Student: The target is an ASCH domain-containing protein from an unclassified Caudoviricetes phage, possibly just one domain of it: MQRIRLKGDHFDKVLRGAGAVIRISKKTPDLGEAVLWCENVPPYEVKVIIDRITILPWETLNPYDIGKTGFKGTGILREALENFYDIKIKPRQTVRMIEFFKDEDNDG

The starting design is a 73-residue minibinder: MIITRGISFITLVRYLMRRGKGSESGLKILKKMKKEGNFSPESKELLQELIKAFKNGTDTSKVIAKILKLPEQ

Folding the sequences together gives this model.
């Protein structure tokens, strides 16, 4: 089963009900079952089913997409990603939006 | 350029079958598929039957067999 490391801000939002994360990585996960994990935020792992993956330029993200991540706005998400990756996000920056359902039947 | 890939209806049903019938997360996924999915009328009817079976804890075998006969997207 594939394992996807998230930074703490993303993982915390997933725990709070977010159905998507945005990653800047050349690796793209597969659709289907996955474990989202963060070494610093209990319970450290969440099992999900990835149901949609979109590869798109940063500038094409709309407020609906941002809302799925649980971040309150585009600027807040941008700052979080820039800090995560130690970069400056240009408008044409390729990002990966990974959408999923949490597997709530597997809590441990 | 924007590239989107999504789980097909049949593939997602196969994942849910492995999770067991009547699970709370399975029911939520099926309802989201019904609300947000772009499926044929036949697929939507079968999805509704499957949702009812999950809610009631009743046998899903016949509905699943019909779903697995649908052409994959």

What is the site like?

Tutor: It takes in the target's strand from Ile49 to Leu56, with Leu31 to Glu33, Thr60, and the acid-rich stretch from Phe101 to Asn106. The starting binder has no reliable placement on the target. All structures and effects here are computed, so they are plausible but untested by experiment.

Student: What does Arg5Trp/Ile7Val/Leu12Tyr/Glu24Asn do to the binder?

Tutor: It is predicted to be deleterious. The mutations fall in the first strand, the following loop and the first two helices. The binder still finds no definite position, so contacts cannot explain the result.

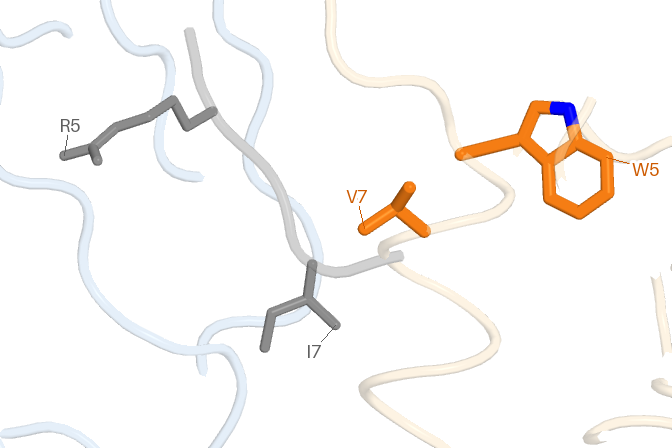
Arg5Trp and Ile7Val, with the old binder laid onto the new pose and no target residue near enough to draw; close-ups show old side chains in gray, new ones in orange and target residues in blue. In every panel, a dashed line is a polar contact in that particular model; the discussion ignores those that don't recur across predictions.

Student: And Ile3Asn/Ser25Asp?

Tutor: The calculation disfavors it. The strand loses a β-branched residue, a type that suits strands, and helix 2 gains an acid, but the placement stays uncertain.

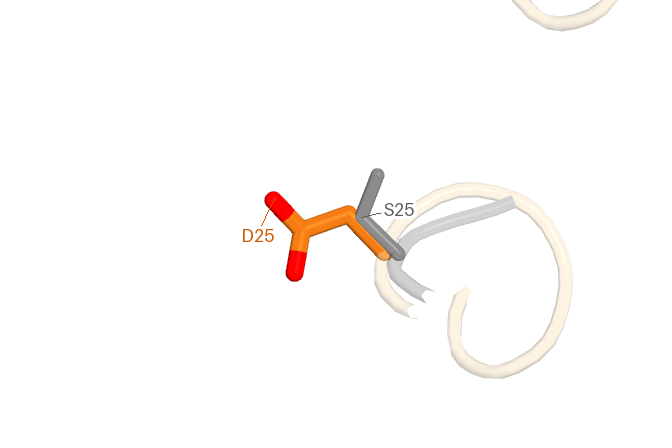
Ser25Asp, with the old binder overlaid on the new pose and no target residue in range.

Student: What about Ile2Met/Arg5Leu/Gly6Ser/Tyr15Pro?

Tutor: This is predicted to be harmful, again without a dependable interface. Proline might disrupt helix 1, though its effect cannot be separated from the others.

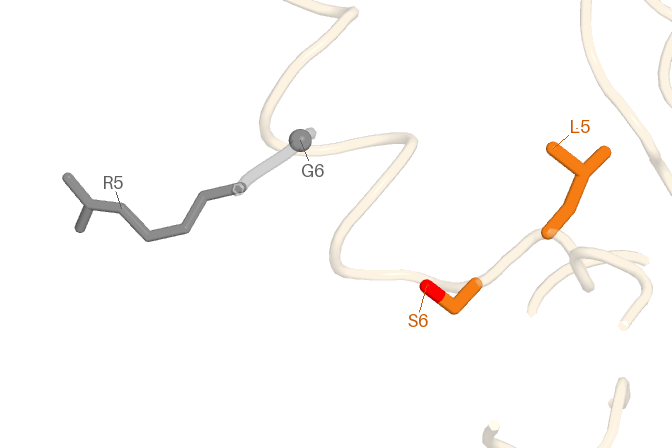
Arg5Leu and Gly6Ser, with the old binder overlaid on the new pose and no target residue nearby.

Student: How does Met1Gln/Lys32Ile fare?

Tutor: It is computed to be unfavorable. A polar first residue and a hydrophobic replacement for a helix 2 lysine leave the binder unsettled.

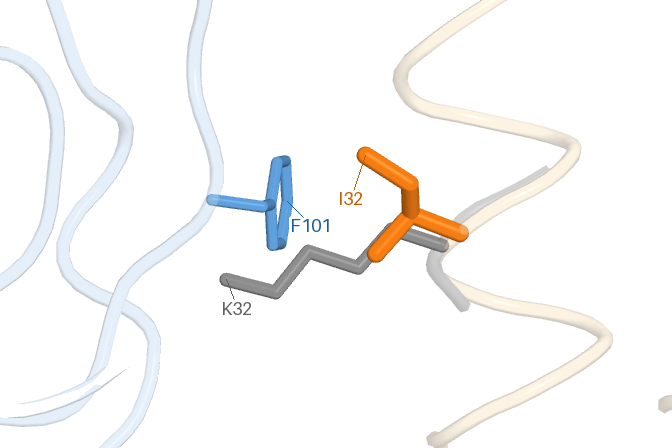
Lys32Ile and target Phe101, with the old binder overlaid on the new pose.

Student: And Ile2Asp/Ile7Thr/Tyr15Thr/Lys28Tyr?

Tutor: That mutant is disfavored. Two loop isoleucines turn polar, helix 1 loses a ring and helix 2 gains one, but no trustworthy contacts emerge to explain it.

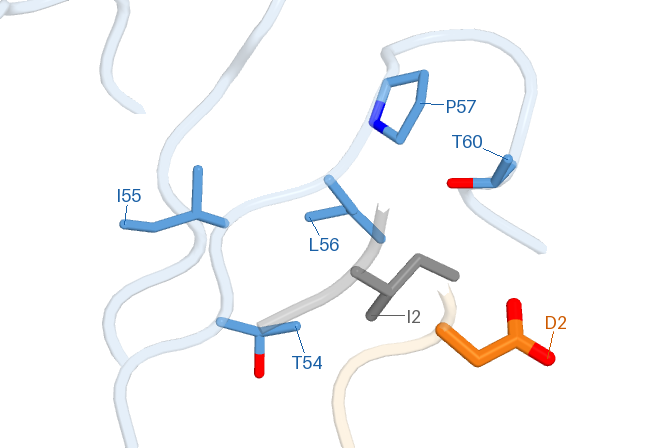
Ile2Asp with target Thr54, Ile55, Leu56, Pro57 and Thr60.

Student: What happens with Ile3Met/Lys32Phe?

Tutor: It is predicted to be deleterious. A flexible side chain in the strand and an aromatic one in helix 2 do not settle the binding geometry.

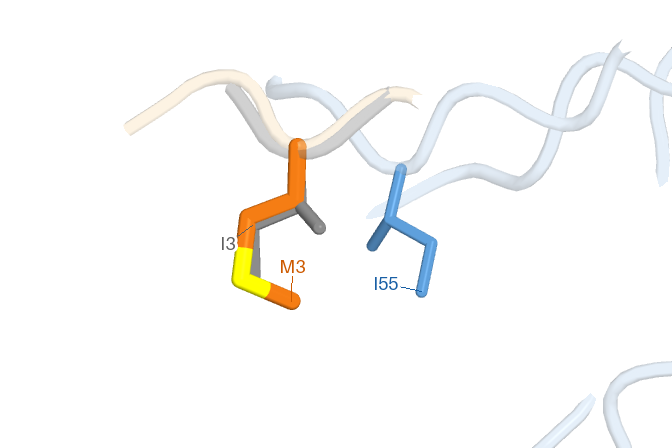
Ile3Met with target Ile55.

Student: And with Ile3Leu/Leu12Phe/Glu24Leu?

Tutor: The calculation disfavors this one. Extra hydrophobic surface on helices 1 and 2, with an isomer swap in the strand, yields no clear docking. The starting design remains the parent sequence.

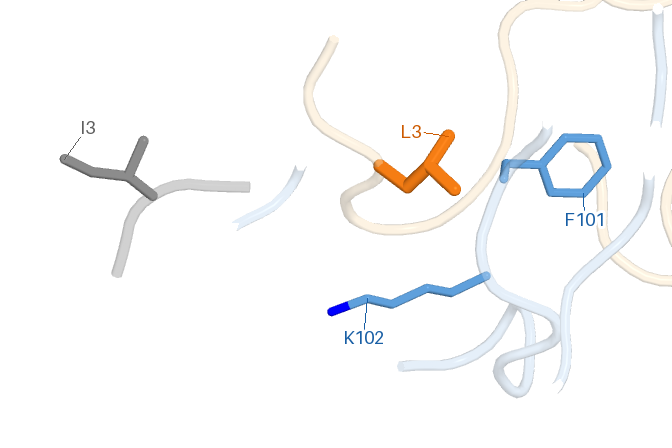
Ile3Leu and target Phe101 and Lys102, with the old binder overlaid on the new pose.

Student: What about Tyr15Ile/Glu24Arg?

Tutor: It is predicted to be beneficial and becomes the parent sequence. The binder now has a defined position. Ile15 in helix 1 rests against target Glu33 and Ile49, while Arg24 in helix 2 grazes target Asp105 and Asp107. Isoleucine may fit better than the bulkier tyrosine, and a positive charge plausibly suits that acidic tail, but neither mutation is tested alone.

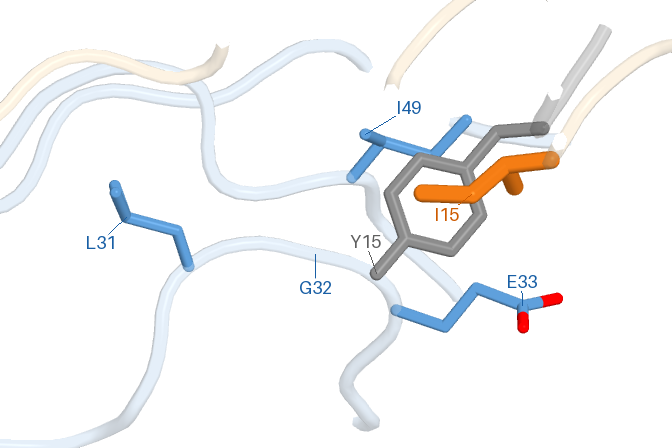
Tyr15Ile with target Leu31, Gly32, Glu33 and Ile49.

Student: How does Thr4Asp/Arg24Leu compare?

Tutor: It is predicted to weaken binding, and the placement becomes unreliable. In the parent sequence, strand residue Thr4 lies against target Arg52 and hydrogen-bonds to target Thr54. Aspartate is a poorer strand former, and leucine removes the positive charge beside the acidic tail. Either could be responsible.

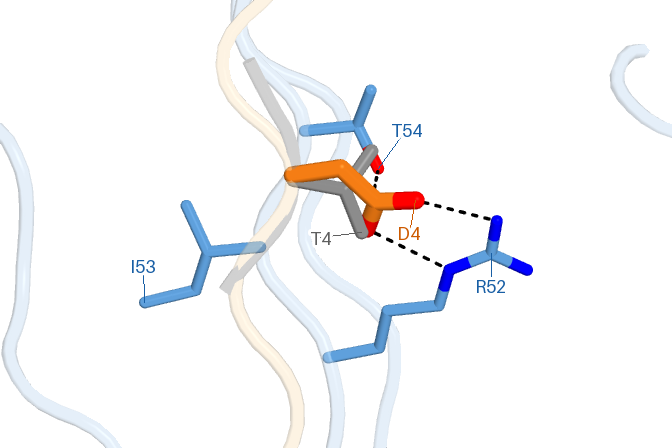
Thr4Asp with target Arg52, Ile53 and Thr54.

Student: And Ile7His/Leu16Gln/Ser23Lys?

Tutor: This is predicted to be strongly deleterious, with no defined interface left. In the parent sequence, loop residue Ile7 leans on target Asp51 and hydrogen-bonds to it backbone to backbone. Binder Ser23 only brushes target Asp105, and Leu16 makes no lasting contact. Histidine may upset the backbone pairing, although losing Leu16 could also destabilize the binder's fold.

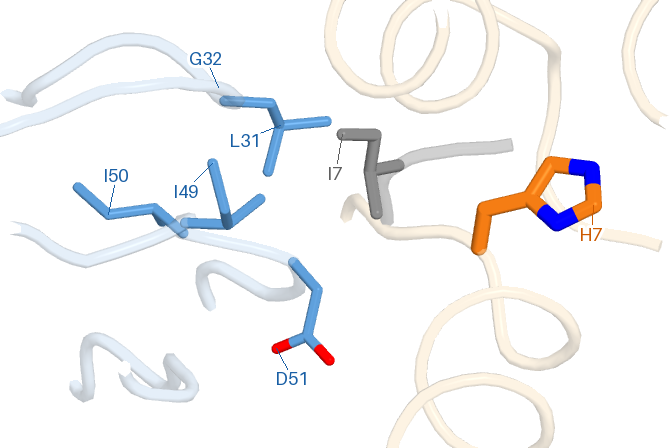
Ile7His with target Leu31, Gly32, Ile49, Ile50 and Asp51.

Student: What does Glu36Asp/Asn38Phe do?

Tutor: It is computed to be favorable, and both mutations are kept. Neither loop position had a consistent contact. Now Phe38 lies against target Arg52, as aromatic rings often do with arginine, and Asp36 just reaches the same residue. Elsewhere, binder Ile7, Ser25 and Ile29 gain contacts with target Leu31, Asp105 and Ile49 respectively, while binder Leu12 leaves Ile49. A small repositioning may therefore contribute.

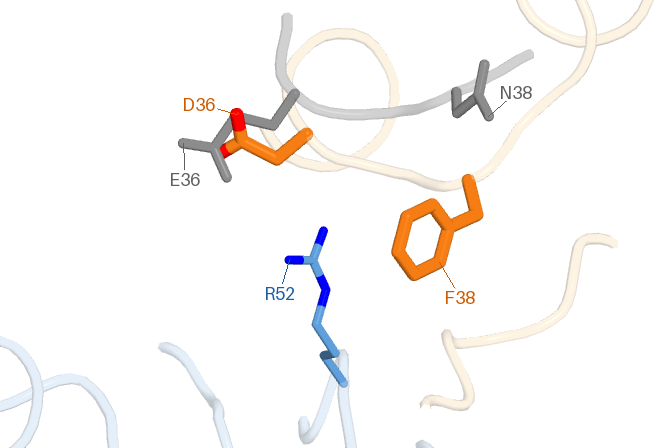
Glu36Asp and Asn38Phe with target Arg52, the old binder overlaid on the new pose.

Student: And Ile2Pro/Arg5Tyr/Gly6Pro?

Tutor: The calculation favors it, making it the parent sequence. Tyr5 keeps the strand's backbone hydrogen bond with target Ile53 and adds packing against target Ile55, a natural partner for a ring. Pro2 retains contact with target Leu56 but gives up Thr60. Pro6, like the glycine, only skims target Leu31, Asp51 and Arg52, so any benefit there might come from stiffening. Binder Ser23 and the backbones of Arg24 and Ser25 also gain hydrogen bonds to target Asp107.

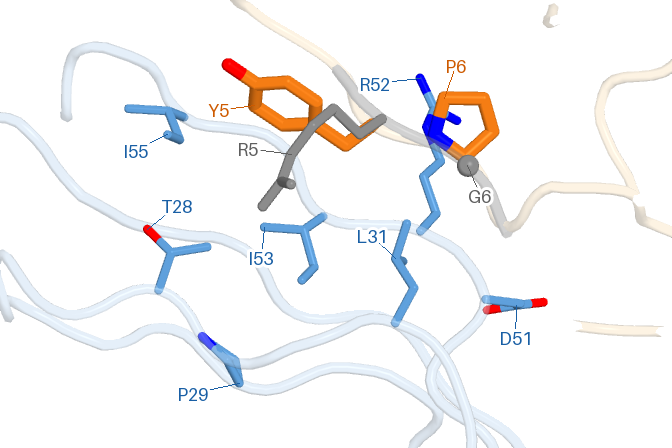
Arg5Tyr and Gly6Pro with target Thr28, Pro29, Leu31, Asp51, Arg52, Ile53 and Ile55.

Student: What about Leu16Ala/Lys32His/Glu45Ala/Thr58Glu?

Tutor: It is predicted to be helpful, and all are carried forward. His32 in helix 2 sits against target Phe101, as the lysine did, now offering a ring. The other positions stay off the interface, and binder Met33 loses its contacts with target Asp51 and Phe101. The contacts do not account for the gain.

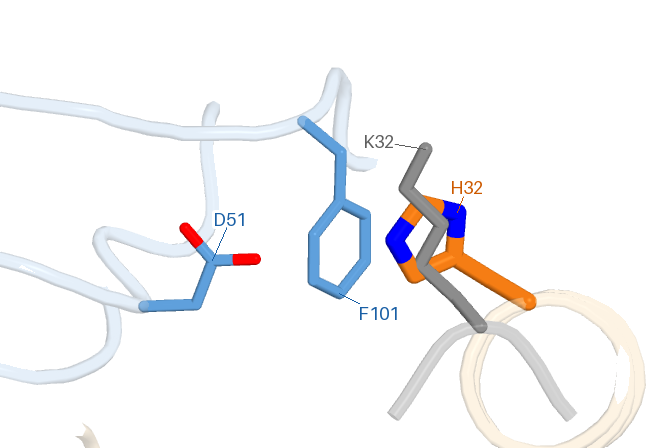
Lys32His with target Asp51 and Phe101.

Student: And Met33Asn/Gln48Glu?

Tutor: That is computed to be unfavorable. These positions, in helices 2 and 3, make no regular target contact before or after. The cause may be internal, since asparagine forms helices less readily than methionine.

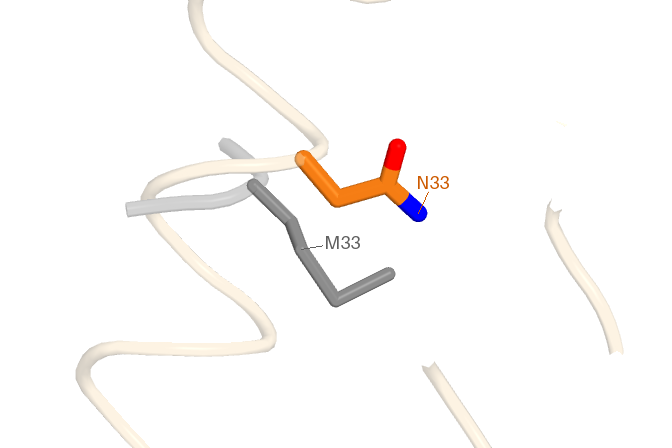
Met33Asn, with no target residue close enough to draw.

Student: How about Tyr5Phe/Ile7Tyr?

Tutor: It is predicted to weaken binding greatly, and the binder loses its defined position. In the parent sequence, Tyr5 and Ile7 pair with the backbones of target Ile53 and Asp51, and pack against target Ile55, Leu31 and Asp51. Position 5 loses only a hydroxyl, so the bulky ring at 7 is the likelier cause. That fits the Ile7His mutant, though neither isolates the position.

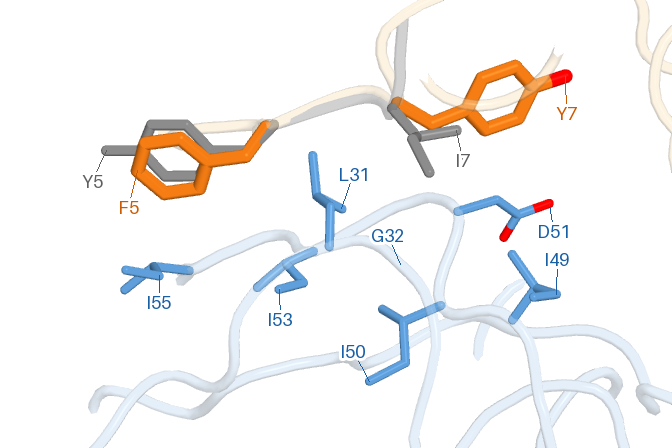
Tyr5Phe and Ile7Tyr with target Leu31, Gly32, Ile49, Ile50, Asp51, Ile53 and Ile55.

Student: And Ile3Arg/Lys28Gln?

Tutor: This is predicted to strengthen binding, and both are kept. Arg3 preserves the backbone hydrogen bond with target Ile55, which needs no particular side chain. In helix 2, Lys28's salt bridge to target Glu104 gives way to Gln28 packing against that residue and hydrogen-bonding to the backbone of target Lys102. That bond may be worth more than an exposed ion pair, but Arg3 could contribute too. Binder Ser23 and Arg24 lose their bonds to target Asp107.

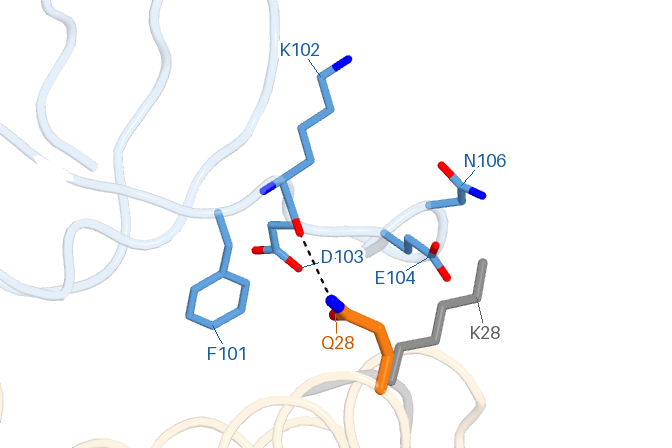
Lys28Gln with target Phe101, Lys102, Asp103, Glu104 and Asn106.

Student: Which design is best overall?

Tutor: That mutant, which has a well-defined modelled interface and is predicted to be far better than the start: MPRTYPISFITLVRIAMRRGKGSRSGLQILKHMKKDGFFSPESKALLQELIKAFKNGEDTSKVIAKILKLPEQ

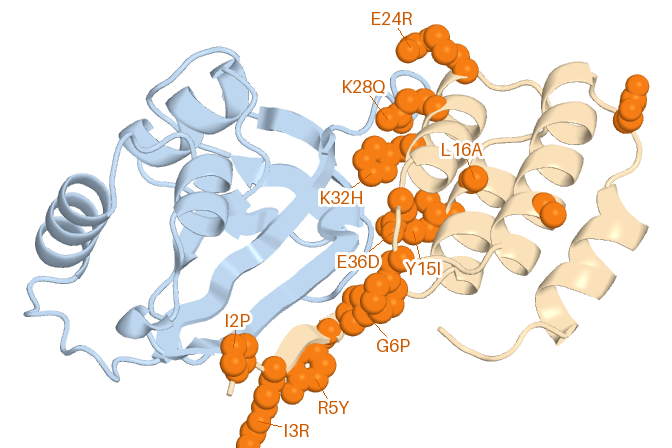
The final complex, with the target in pale blue, the binder in pale orange and side chains that differ from the start as orange spheres.

Student: So what does this target want from a binder?

Tutor: The predictions favor pairing with its exposed strand, through the backbones of binder positions 3, 5 and 7 against target Ile55, Ile53 and Asp51. Along the binder's side, they favor proline at 2 against target Leu56, threonine at 4 for Arg52 and Thr54, tyrosine at 5 on Ile55, and isoleucine at 7 by Leu31.

On the helices, they favor isoleucines at 15 and 29 against target Glu33 and Ile49, glutamine at 28 for the Lys102 backbone, and histidine at 32 on Phe101. Positive charge appears to suit the acidic patch. Binder Arg18 forms a salt bridge with target Glu33, and Arg19 with Glu33, Asp103 and Asp105, though neither is varied. Binder Ser25 also rests on Asp105.

The predictions argue against a ring at 7, aspartate at 4, leucine at 24 and asparagine at 33. Each appears only alongside other mutations, so those cautions remain inferences.